Interviewer: The target is a DUF1203 domain-containing protein from Pseudomonadota: MGFQISALEVDQFSHLFGQDEEELARQGVRRMVVDDKPGVPCRVSLQDVEVGEQVLLVNFEHHSMPTPFRASHAIFIQEWASTAIVDENVVPEMFRSRLLSVRAFDSAGMMIDADVIDGESLESLIERMLENEPVEYLHIHNARPGCYVGLVERTG

The starting binder is this minibinder: GLSEEELRELERRELKRMLRNFFLFADRQYRKLHRTPRGRRQLEGIYRNARRSMRTYFRRLPQYERLFDSFVRNIDTVPVEEFLRRLEQ

The two are predicted to dock like this:
Amino acid sequence: MGFQISALEVDQFSHLFGQDEEELARQGVRRMVVDDKPGVPCRVSLQDVEVGEQVLLVNFEHHSMPTPFRASHAIFIQEWASTAIVDENVVPEMFRSRLLSVRAFDSAGMMIDADVIDGESLESLIERMLENEPVEYLHIHNARPGCYVGLVERTG
Amino acid sequence: GLSEEELRELERRELKRMLRNFFLFADRQYRKLHRTPRGRRQLEGIYRNARRSMRTYFRRLPQYERLFDSFVRNIDTVPVEEFLRRLEQ
């Protein structure tokens, strides 16, 4: 069994680049500089944004299915980021350093499984959840703050 | 309000800051991605999006568009420090 981790496309957010602060504020977006923390995860590049770099904090509807599990959360997007291209069965490094919440959904968008795991062991949980035939996709979140990080789908 | 000269100076300051961040970011991504065709396509996408978001600035301050174009064309052979120095002049 194979899996694919996918980033958000930069084009979902490129309309925010080059905007002044007043326009960003009207869209509920904040431009911030990453400070003392060991990076913030960009959902476009699937890489940690380093201290001193500029990010946009955006409310993003990561689950838009018309079910009770419809959900949004604030996420970081680095300006000028590139959309990550992730090889099949590869877990980006930024997931490995984090405590993750993984949520499994069926084709109707109903959550049918969930668990928490150290990111260093993420592959094993992905494979176990995707072995359950009704599962259509997984969402990965940071366990503590709860923000969406990435999409996982079965390959093939 | 602001005179046309004052407005152009404000735009220059904002654009130079954006370009500095872009040069540094693009250089870092180039170092990670340039060795594969996939990575090079990622870089091309970044350049295109960044250039388009700056078009209104470049129209008013075309010397910075030429600097941007020179950066993208020469990123593989010219150190980013050279472009940063040219930007600050």

Designer: All structures here are computed models, so every binding outcome is a prediction rather than a measurement.

Interviewer: In the first trial, is predicted binding worse or better with F25M and A50V?

Designer: Worse. These replacements sit in the binder's first and second helices, respectively. Neither design has a reliable placement on the target, so contacts cannot explain the drop. The starting design remains the reference.

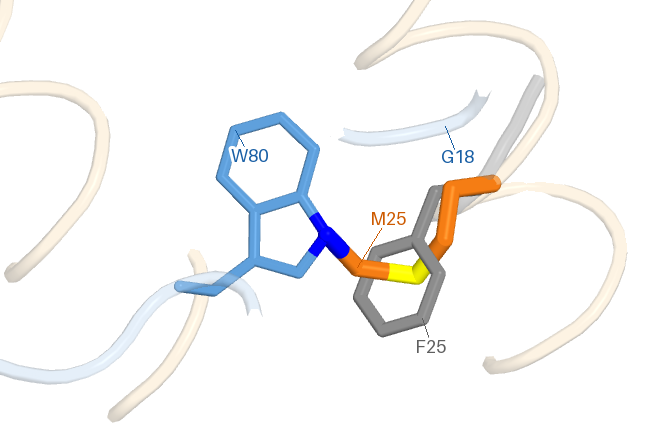
F25M near target G18 and W80, with the old binder overlaid on the new pose, the old side chain gray, the new orange and target residues blue. The close-ups each come from a single predicted structure, whose polar contacts are dashed; the text goes by what most predictions agree on, which may be fewer bonds.

Interviewer: Suppose we swap in E5D, M18S and N21A, all in the first helix. Is that an upgrade?

Designer: Yes, a large predicted upgrade. The binder now settles into a definite pose. A21 rests against target Q54 and W80, S18 grazes that tryptophan, and D5 makes no lasting contact. Smaller side chains may let the helix approach closely, though no single replacement can take the credit. This becomes the reference.

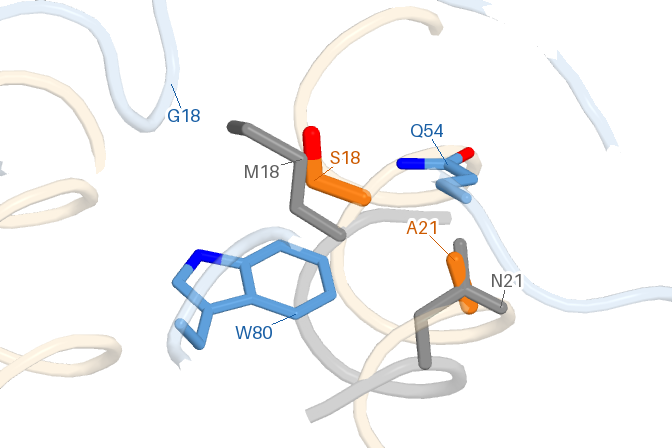
N21A and M18S beside target G18, Q54 and W80.

Interviewer: Describe the change in predicted affinity from A21R with Q29E.

Designer: It falls sharply. The close fit of A21 and the light touch of Q29 on target Q47 give way to an uncertain pose. Arginine may be too long, or glutamate unwelcome near an acidic surface. We keep neither.

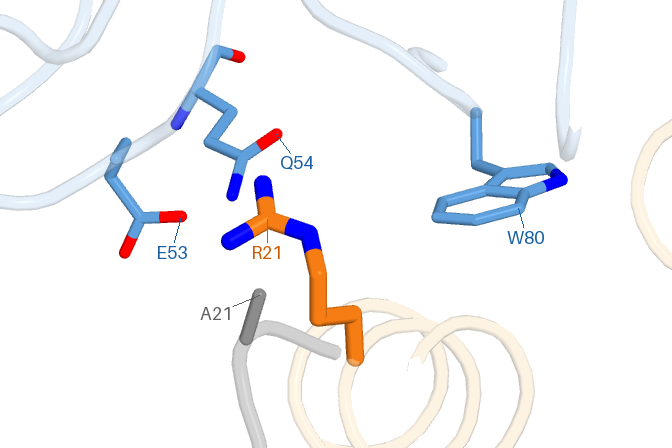
A21R with target E53, Q54 and W80.

Interviewer: What verdict would you give A21F with S53N?

Designer: Very unfavourable; predicted binding drops and the placement becomes unreliable. In the reference, S53 on the second helix lies against target F17 and hydrogen-bonds to target W80, which A21 also touches. Both replacements add bulk, so crowding is plausible.

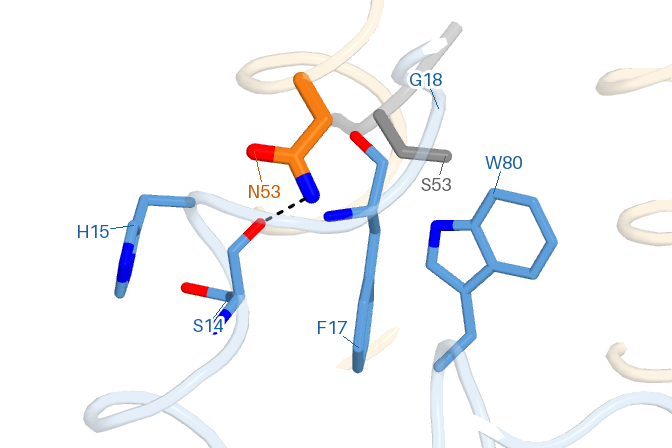
S53N near target F17, G18 and W80.

Interviewer: I'm thinking about T56R and Q63E. Worth it?

Designer: Probably, yes; a gain is predicted. T56, on the second helix, has no steady partner, whereas R56 forms salt bridges with target D20 and E23. Position 63, on the third helix, makes no persistent contact either way. Elsewhere, binder S18 sits more closely on target W80, while binder K32 loses its salt bridge to target E50. The new charge pairing is the likeliest benefit, although it is not isolated. Both replacements enter the reference.

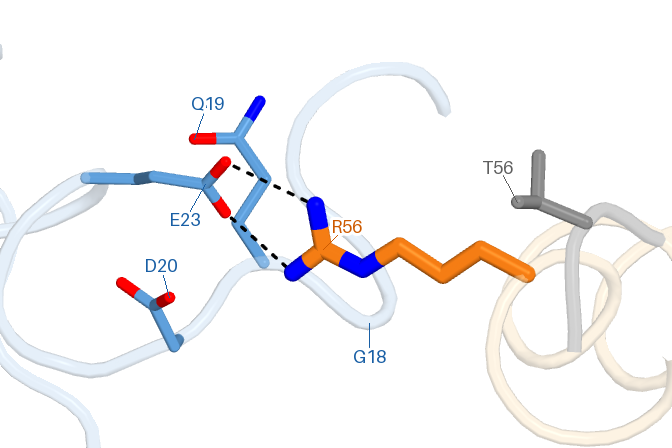
T56R with target D20 and E23.

Interviewer: Does N49R make the binder stick better?

Designer: Yes, it improves predicted binding. N49, on the second helix, only leans on target F17. Arginine keeps that contact, reaches target V10, and hydrogen-bonds to target S82 and the backbone of W80 and A81. Its long stem and polar tip seem to suit this mixed surface.

Binder R28 and K32 also gain salt bridges to target E50, and R28 bonds to the target's V51 backbone. Binder S18 and I46 lose packing against target W80 and S82, respectively. This is the new reference.

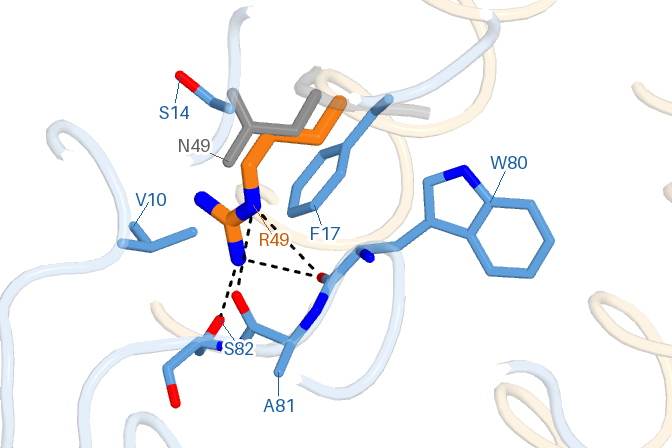
N49R among target V10, F17, W80, A81 and S82.

Interviewer: Is predicted binding worse or better with F22Y and R56M?

Designer: Much worse, with no dependable pose. In the reference, F22 on the first helix contacts target W80, and R56 holds target D20, E23 and the G18 backbone. Methionine cannot make those salt bridges, though tyrosine's added hydroxyl may also interfere. The reference stands.

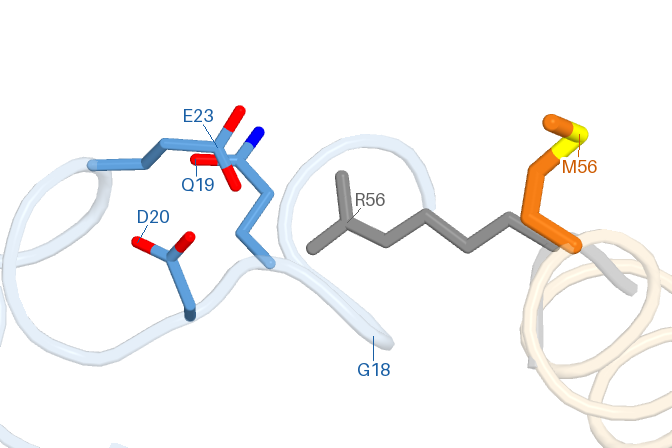
R56M near target G18, D20 and E23, overlaid on the earlier pose.

Interviewer: Would swapping in F25V be an upgrade?

Designer: No, a large predicted downgrade. F25 spans target E53, Q78, W80 and A81; valine reaches only Q78. Binder A21, L24 and R28 also lose their contacts with target Q54, G52 and V51, respectively. The broad ring apparently seats this whole stretch of helix.

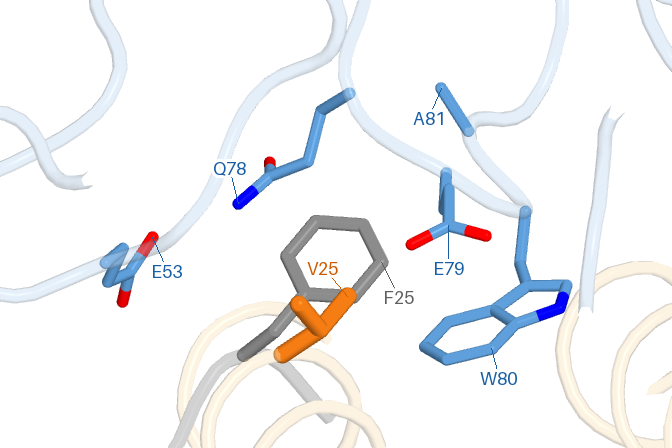
F25V with target E53, Q78, W80 and A81.

Interviewer: How does predicted affinity change with L24K, K32R and R56E?

Designer: It falls steeply, and the pose becomes uncertain. On the reference's first helix, L24 covers target G52, while K32 bonds with target Q47 and E50. Glutamate at 56 would face the target's acidic D20 and E23, so repulsion is a likely contributor, but the three effects cannot be separated.

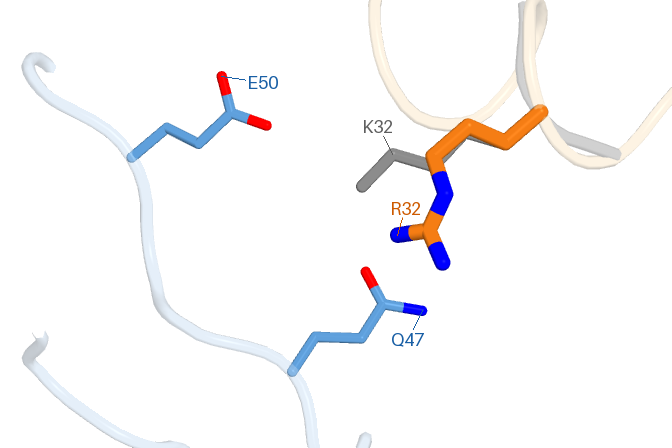
K32R beside target Q47 and E50, overlaid on the earlier pose.

Interviewer: What is your verdict on F25Y?

Designer: Strongly unfavourable in the prediction. The binder shifts, and tyrosine touches target G18 and W80, abandoning phenylalanine's other partners. Binder R28 and K32 lose their salt bridges to target E50, and R28 its bond to target V51. An aromatic ring alone seems insufficient; the hydroxyl may not fit the original site.

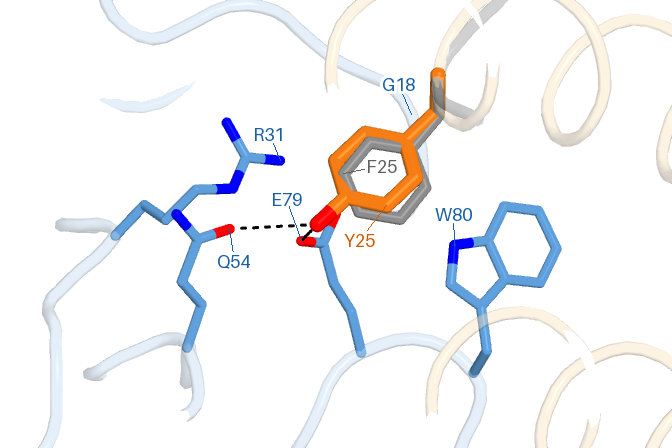
F25Y near target G18 and W80, with the old binder overlaid on the new pose.

Interviewer: Is A21K worth trying?

Designer: Probably not; binding is predicted to fall a long way. Lysine forms a salt bridge with target E53 and touches Q78, but in a different pose, replacing alanine's contacts with target Q54 and W80. The original arrangement probably lacks room for it.

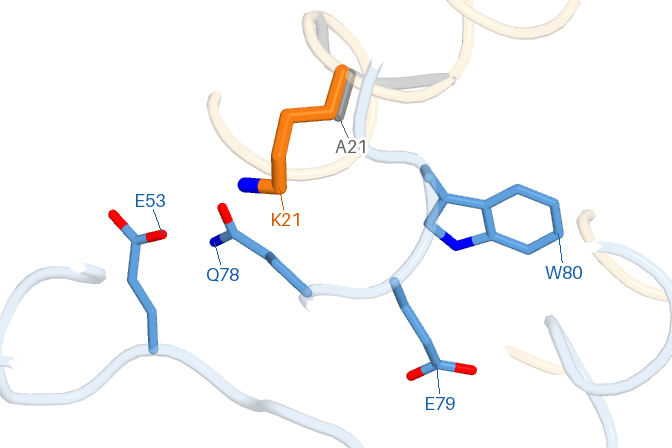
A21K with target E53, Q78 and W80, with the old binder overlaid on the new pose.

Interviewer: Does Q29R help the binder hold on?

Designer: No, it makes predicted binding much worse. Q29 hydrogen-bonds to target Q47 in the reference, and with arginine no convincing pose emerges. Since glutamate here also features in a poorer design, a neutral amide may suit this spot best.

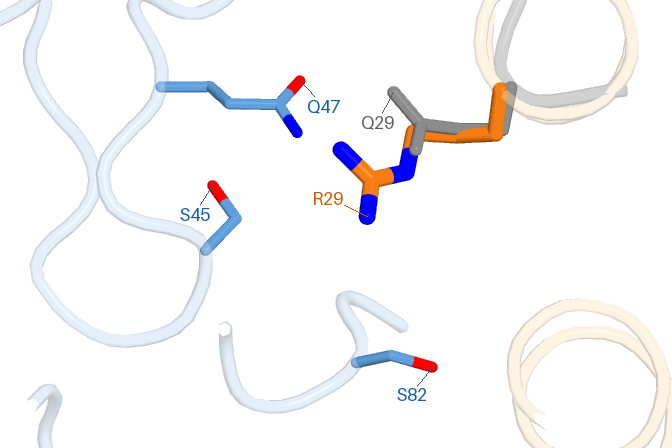
Q29R near target Q47 and S82, overlaid on the earlier pose.

Interviewer: Is predicted binding worse or better with F22L, Q42R and A50S?

Designer: Far worse, and the placement is doubtful. In the reference, F22 and A50 both contact target W80, while Q42 on the second helix hydrogen-bonds with target S82 and T83. Losing a ring, adding polarity beside the tryptophan or disturbing those bonds could each matter.

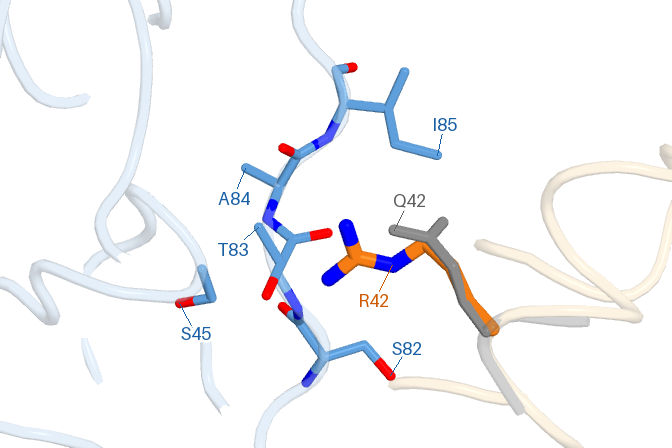
Q42R beside target S82 and T83, overlaid on the earlier pose.

Interviewer: Suppose we use A21V, I46M and R49M. An upgrade?

Designer: No, a major predicted downgrade, without a settled pose. A21 and I46 normally flank target W80, and both change shape. Methionine also cannot reproduce the hydrogen bonds from arginine's tip to the target's W80–S82 loop. Any of these could contribute.

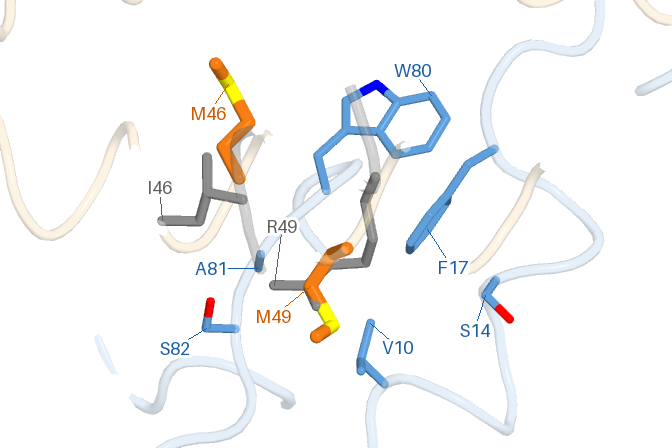
R49M and I46M near target F17, W80 and S82.

Interviewer: What happens to predicted affinity with R38E and S53E?

Designer: It drops heavily, leaving no trustworthy pose. R38, on the second helix, lies against target I85 and pairs with D87, which glutamate would probably repel. Replacing S53 also brings bulk and charge next to target F17 and W80. We keep neither.

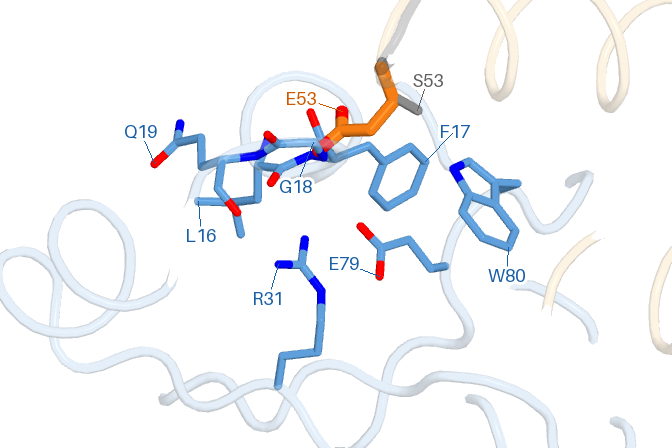
S53E near target F17 and W80, overlaid on the earlier pose.

Interviewer: Which design is best overall?

Designer: The one from the sixth trial, carrying E5D, M18S, N21A, N49R, T56R and Q63E. It has a confidently modelled interface and is predicted to bind far better than the start.

Its sequence is: GLSEDELRELERRELKRSLRAFFLFADRQYRKLHRTPRGRRQLEGIYRRARRSMRRYFRRLPEYERLFDSFVRNIDTVPVEEFLRRLEQ

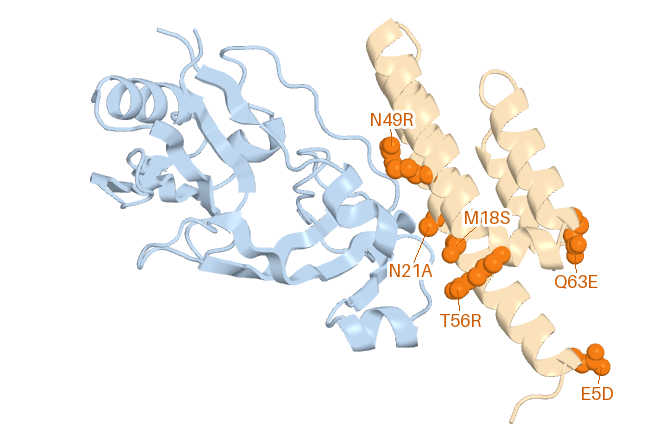
The final complex, with the target pale blue, the binder pale orange and side chains that differ from the start as orange spheres.

Interviewer: What does this target want from a binder?

Designer: The predictions favor two helices gathered around target W80, using binder F22, F25, I46, A50 and M54, with small side chains at 21 and 53. Around that core, binder R28 and K32 meet target E50, R38 meets target D87, and R56 meets target D20 and E23. Binder Q29, Q42 and R49 supply hydrogen bonds.

Single replacements give the clearest advice: choose arginine over asparagine at 49, and keep phenylalanine at 25, alanine at 21 and glutamine at 29. More tentatively, the predictions argue against bulk at 53 and acidic side chains at 38 or 56. Avoid buying a new salt bridge at the cost of the fit around the target's tryptophan.